An arginine flanked by a proline and an alanine in a loop is the most distinctive residue of this site on the bacterial UPF0235 protein X474_01765. Other arginines and lysines give the surrounding surface a positive character. The binder is a helical minibinder of 64 residues. All structures and binding outcomes here come from computation, and none has been measured.

Target sequence: MLELKPSADGVSFAVKVTPRASKDSLNGVVEGVLKIRLNAPPVDGAANKALVRFLAKTLNTSKSRVKIISGEKSRQKRIKVSGITPEEVKKGLGV

Starting binder sequence: SVMTSREFWQMVDRWEADEQREFARRYGGEEDEERLKEELGVELNAIIVVMWREWEAEKRRAAQ

Backbone model:
């Protein structure tokens, strides 16, 4: 089950990224961490930009509300989404 | 022959898990374990980028 950490202004959770997939997709949850495949090379700028764009689209929110709050240079990252509830996150990610 | 993308990332995933397991065995329970784990993640990712670039170059040569 995805581990969601609610706060006063949003929700954070951990993701692990696999770059250079044929398309961006959710790849399940392993040990509380959301697995994501991205159609982007594994260099920081491209993969991070693709991650934010994919999550904003998937959660039906703006890119400005999606932040990588840790792990910018790592495959495992922590994401914060502002203005969203844990229930909305679960529904949007299908978890 | 050249690994497929699926095979490449499966190999990377196994290698990374092994490195993280060895780190936990050696440094688990240390006072600054979480900081060291973050540093490990950055170091492993830098190696993965090198592995990816080498694999991409091999794919290009094989396609010529």

On the binder's first helix, W9 lies against target T18 and P19 and hydrogen-bonds to the P19 backbone. Binder D13 forms a salt bridge with target R75, and E16 pairs with target K16 and R75. On the second helix, V42 rests on target K73, N45 hydrogen-bonds to that lysine's backbone, and W52 covers target P41 and P42.

## Mutant 1: V42A

V42A is predicted to be tolerated, but brings no gain and is not kept. Valine rests against target K73, whereas the shorter alanine only grazes K73 and S74. This small nonpolar contact appears to contribute little.

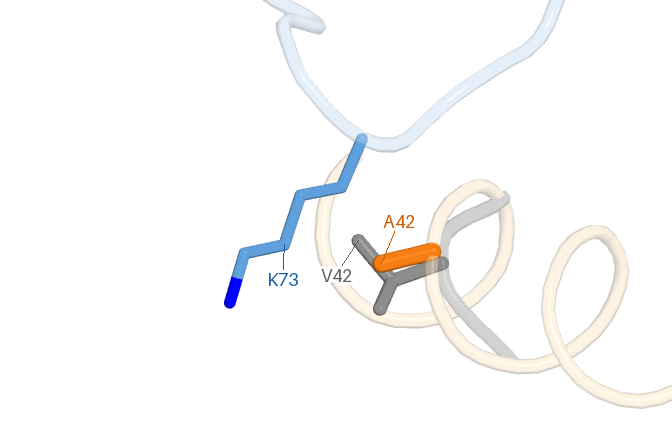
V42A beside target K73, with the old side chain in gray, the new one in orange and target residues in blue. The close-ups each come from a single predicted structure, whose polar contacts are dashed; the text follows the consensus of the predictions, so the two can differ.

## Mutant 2: W9Y

W9Y ranks worse than the starting design. The mutant cannot be placed reliably on the target, so its contacts are unknown. Tyrosine may be unable to reproduce the way the larger indole covers target T18 and P19 while donating a hydrogen bond to the P19 backbone.

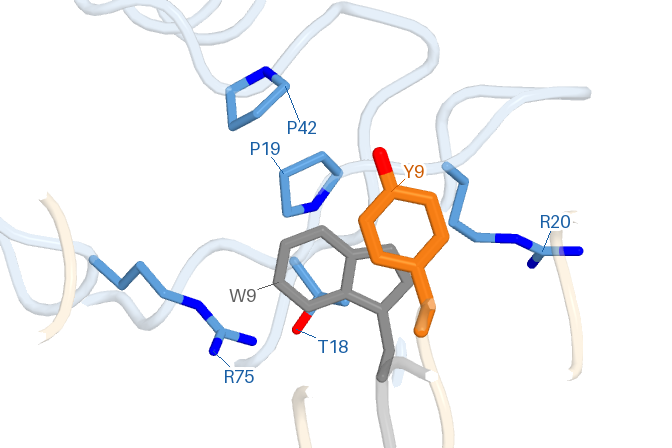
W9Y with target T18, P19, R20, P42 and R75.

## Mutant 3: N45L

The calculation disfavors N45L. Leucine is close to asparagine in size but lacks the amide that bonds to the backbone of target K73. Losing that bond is a plausible cause, although the mutant's binding geometry is uncertain.

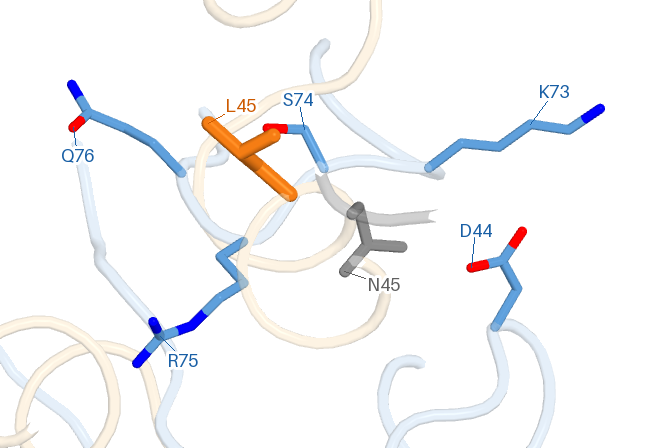
N45L laid onto the earlier design's pose, near target D44, K73, S74, R75 and Q76.

## Mutant 4: E56I

E56I leaves predicted affinity about level, and the starting design stays. Neither glutamate nor isoleucine at this second-helix position makes a lasting target contact in the current pose, which probably explains the indifference.

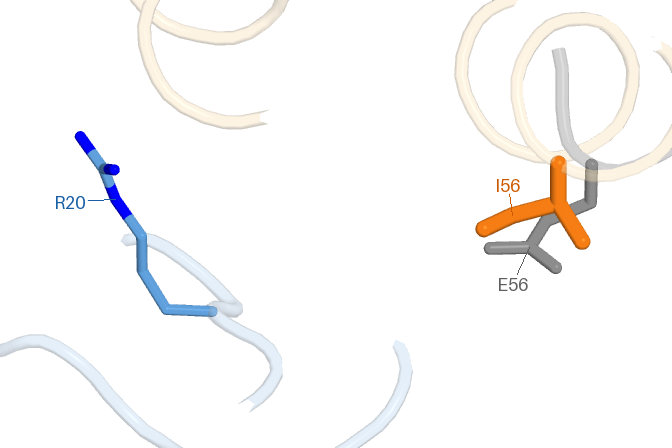
E56I with target R20.

## Mutant 5: S5Y+R6D

S5Y+R6D ranks better and becomes the best design so far. Near the start of the first helix, serine only brushes target R20, while tyrosine lies along P19, R20 and A21. Binder R6 has no stable partner, but D6 hydrogen-bonds to the target A21 backbone. Elsewhere, binder D13 gains a salt bridge with target R20 and W52 reaches target V43, while W9 loses its contact with T18 and its bond to P19.

Better coverage of the loop and a charge more suited to a basic surface could both help. The swaps arrive together, so neither can take the credit alone.

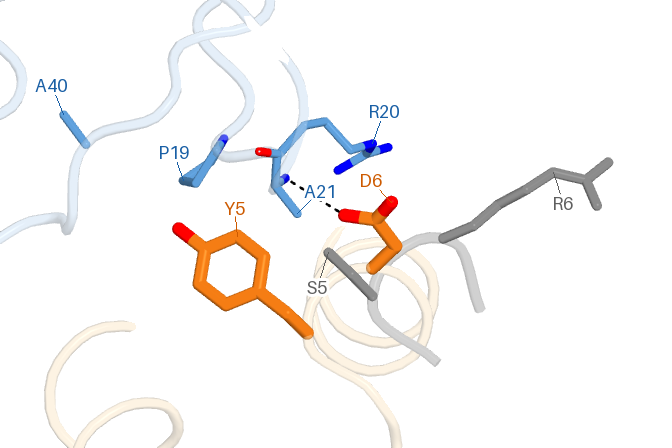
S5Y+R6D with target P19, R20, A21 and A40.

## Mutant 6: R53Y

Predicted affinity falls with R53Y, and the swap is dropped. Neither side chain at this second-helix position steadily engages the target, yet the binder shifts. Binder Y5 trades its packing against target P19 for a backbone hydrogen bond there and contacts with T18 and R37. Binder D6 loses its bond to target A21, and W9 leaves target P42. The effect seems to be indirect.

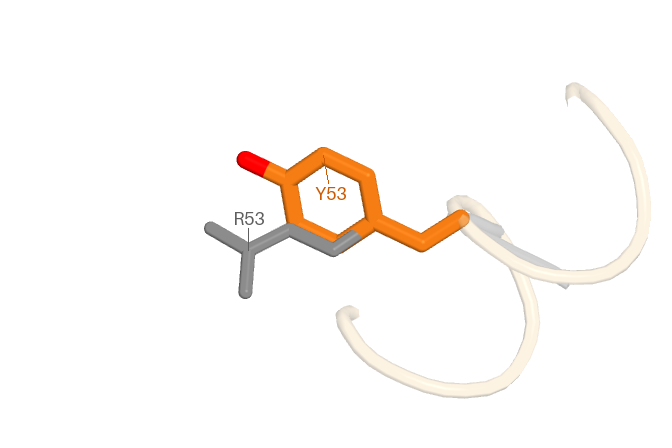
R53Y with the old binder laid onto the new pose and no target residue near enough to draw.

## Mutant 7: Y5E+D6Q

Y5E+D6Q is predicted to be damaging, so Y5 and D6 remain. The swaps remove the ring lying along target P19, R20 and A21 and the aspartate bonded to the A21 backbone. No dependable pose emerges, and the cost cannot be assigned to either swap.

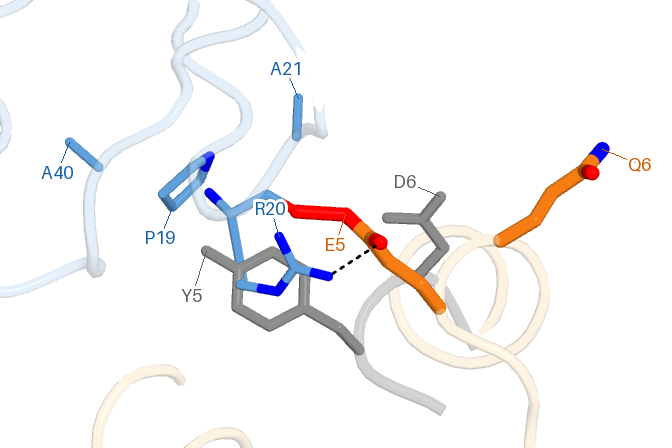
Y5E+D6Q with target P19, R20, A21 and A40.

## Mutant 8: Q20Y

Q20Y ranks about the same as the best design so far and is not adopted here. On the first helix, glutamine makes no persistent target contact, and tyrosine just reaches target Q76. Binder E16 also settles against target R75, without evident benefit.

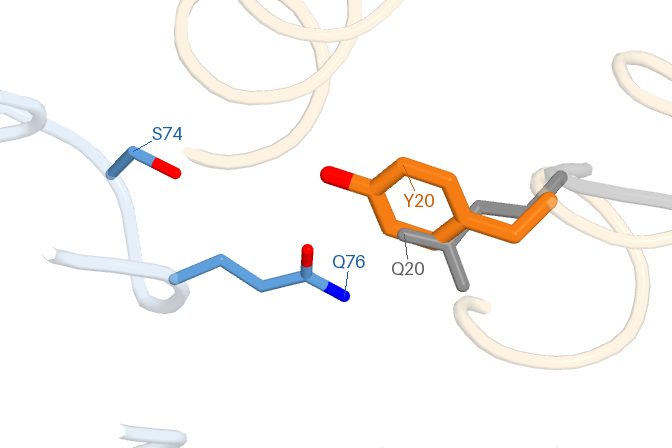
Q20Y with target S74 and Q76.

## Mutant 9: Y5H

Y5H is predicted to be harmless, though no improvement, and tyrosine stays. Histidine still lies against target R20 and A21 but gives up P19. The bond from binder D6 to target A21 and the bridge from binder D13 to target R20 also disappear, so they seem dispensable. A ring against R20 and A21 may be the more useful feature.

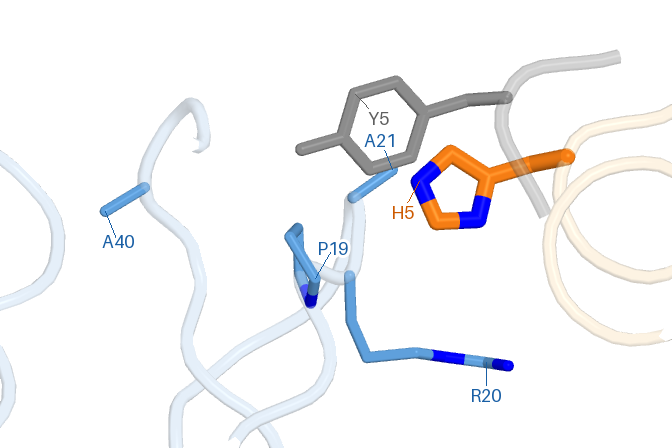
Y5H with target P19, R20, A21 and A40.

## Mutant 10: I48L

I48L is disfavored by the calculation. The second-helix isoleucine only skims target R75, and the leucine mutant has no reliable pose. So slight a contact does not explain the result, although the different branching might disturb the binder's own packing.

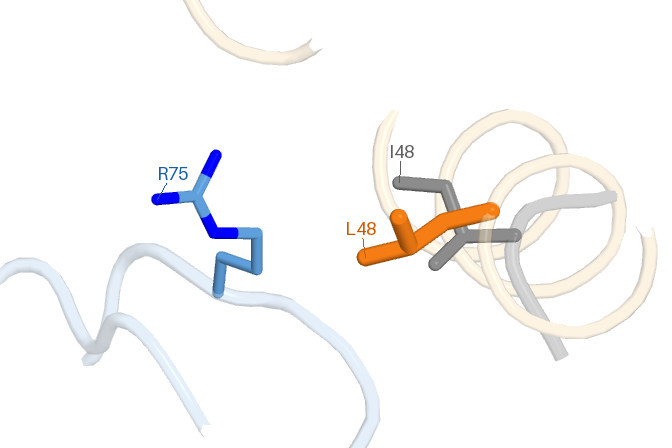
I48L with target R75.

## Mutant 11: W52V

W52V ranks far better and becomes the best design so far. Tryptophan spans target P41, P42 and V43, whereas valine touches only P42, and the binder shifts. Binder Y5 now lies against target T18 and R37 and hydrogen-bonds to the P19 backbone in place of packing on that proline. Binder D6 loses its bond to target A21, and W9 moves off target P42.

A smaller side chain may let the second helix sit more comfortably against this proline-rich loop. The same rearrangement of Y5, D6 and W9 accompanies the worse-ranked R53Y, so it cannot by itself account for the gain.

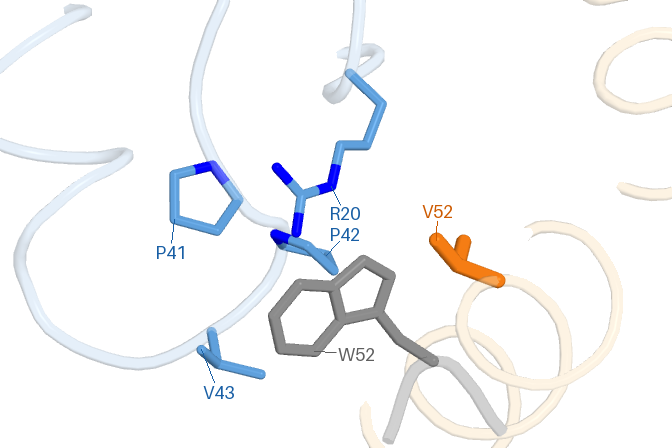
W52V with target R20, P41, P42 and V43.

## Mutant 12: Q20Y

Q20Y, now made alongside V52, is predicted to be advantageous and is carried forward. Tyrosine again makes only glancing contact with target Q76, where glutamine has no steady partner. Binder D13 gains a salt bridge with target K16, while the backbone of binder V42 loses a hydrogen bond to target S74. The new bridge may contribute, but the tyrosine's own contact explains little. A swap that is neutral in one background can rank differently in another.

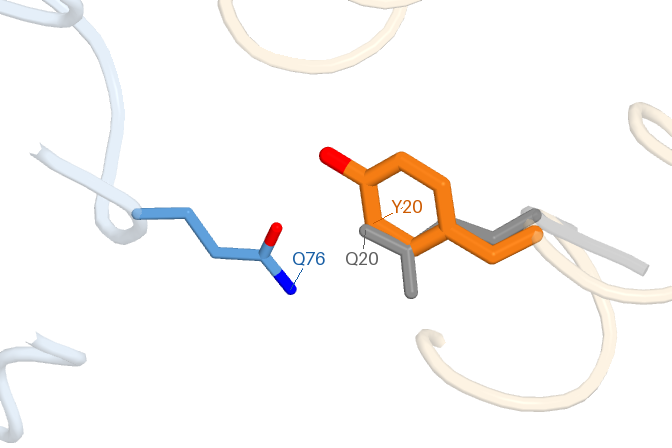
Q20Y with target Q76.

## Mutant 13: E56Q

E56Q lowers predicted affinity and is rejected. In the best design so far, binder E56 lies against target R20 and forms a salt bridge with it. Glutamine keeps the packing and makes a hydrogen bond, which points to the lost charge as the cause. This fits the earlier tolerance of E56I, made when the position had no steady partner.

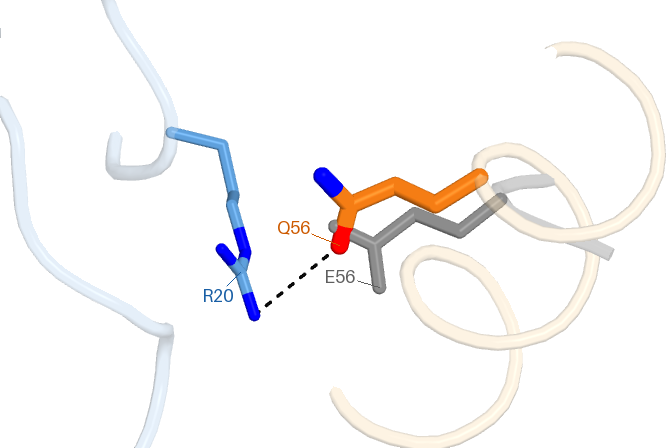
E56Q with target R20.

## Mutant 14: E19Q

The ranking is essentially unchanged by E19Q, and glutamate is retained. Neither residue at this first-helix position holds a target contact, although the backbone of binder V42 regains its bond to target S74. Removing a charge seems to cost little when it has no partner on the target.

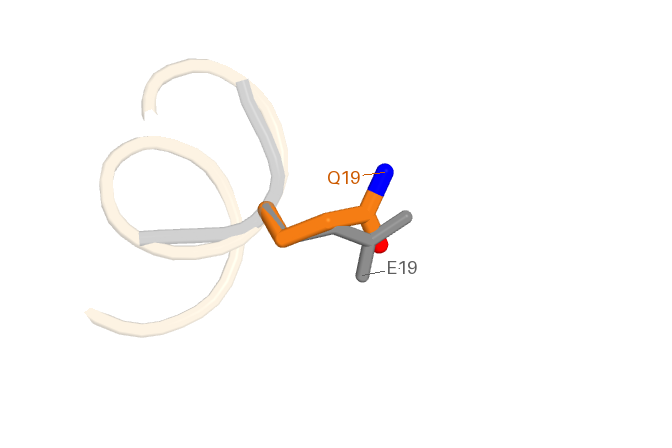
E19Q, with no target residue close enough to show.

## Mutant 15: G28A

G28A is predicted to be tolerated and is not taken up. The position lies in a binder loop and engages the target with neither residue. The loop apparently accommodates the added methyl group.

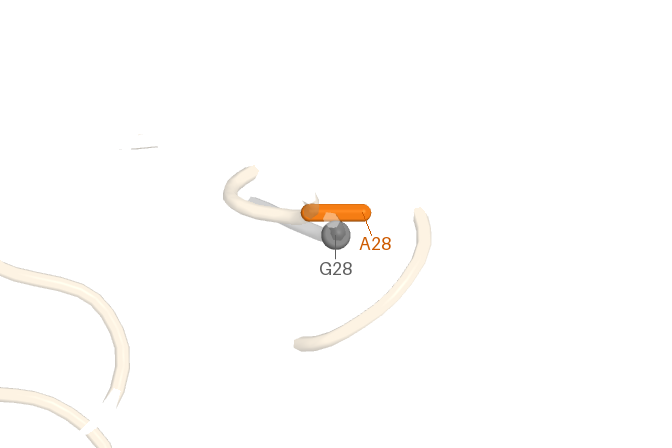
G28A, with no target residue within drawing range.

## Mutant 16: V12Q+V42S

V12Q+V42S is predicted to be harmful, and both valines stay. On the first helix, position 12 grazes target R75 before and after. Serine at 42 keeps only a trace of the contact with target K73, and binder E16 gains packing against target R75. Since V42A loosens the K73 contact without penalty, the cost may come from the polarity of serine or from V12Q disturbing the binder's packing. The two are not separated here.

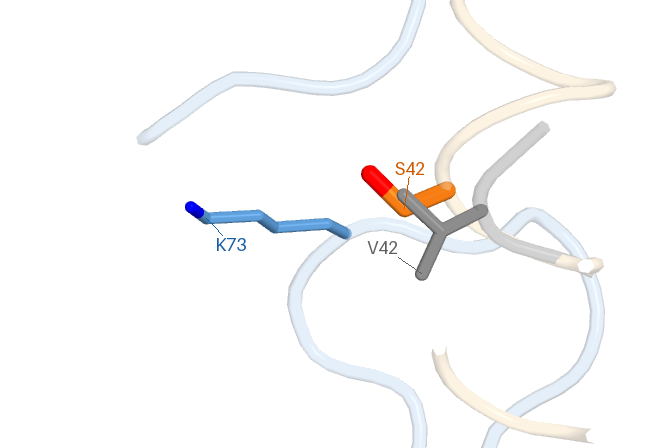
The V42S swap with target K73.

## Mutant 17: D32N

Predicted affinity holds about steady with D32N, which is not kept. Neither side chain at this loop position has a stable target contact. Binder N45 gains a hydrogen bond to target D44, with no apparent advantage.

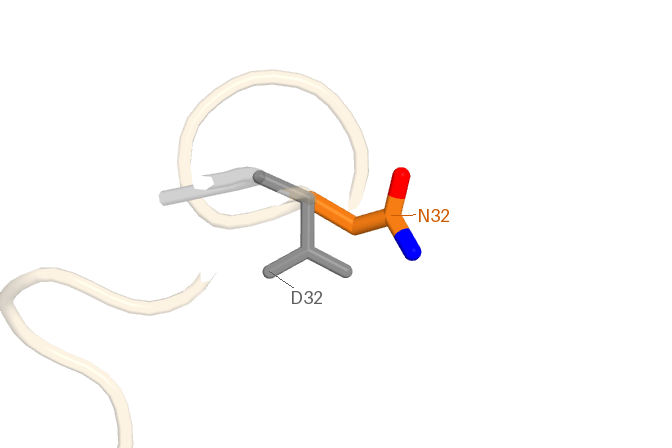
D32N, with no target residue near enough to appear.

## The resulting design

The best design overall is mutant 12, which carries S5Y+R6D+Q20Y+W52V. It ranks far better than the start, and its interface is predicted with confidence.

Final binder sequence: SVMTYDEFWQMVDRWEADEYREFARRYGGEEDEERLKEELGVELNAIIVVMVREWEAEKRRAAQ

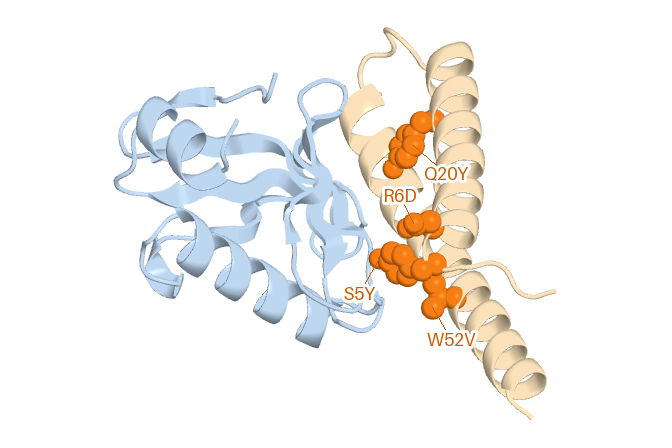
The whole final complex, with the target in pale blue, the binder in pale orange and side chains that differ from the start as orange spheres.

## What this target wants from a binder

The predictions favor aromatic side chains around the target's R20 loop. Binder Y5 lies against target T18, R20, A21 and R37 and bonds to the P19 backbone, and histidine is tolerated there in an earlier background. Binder W9 covers target T18, P19 and R75 and is preferred to tyrosine.

They also favor acidic residues facing the target's positive charges. Binder D6 pairs with target R37, D13 and E16 with target K16 and R75, and E56 with target R20, although only the charge at 56 is tested alone. Compact nonpolar side chains complete the interface, with binder V49 and V52 on target P42 and binder V42 on target K73. Tyrosine at binder position 20 is favored once V52 is present.

The calculations argue against a bulky tryptophan at binder position 52, neutralizing E56 once it pairs with target R20, and the combinations Y5E+D6Q and V12Q+V42S. They also disfavor N45L, I48L and R53Y, so a second-helix position with little direct target contact is not necessarily free to change.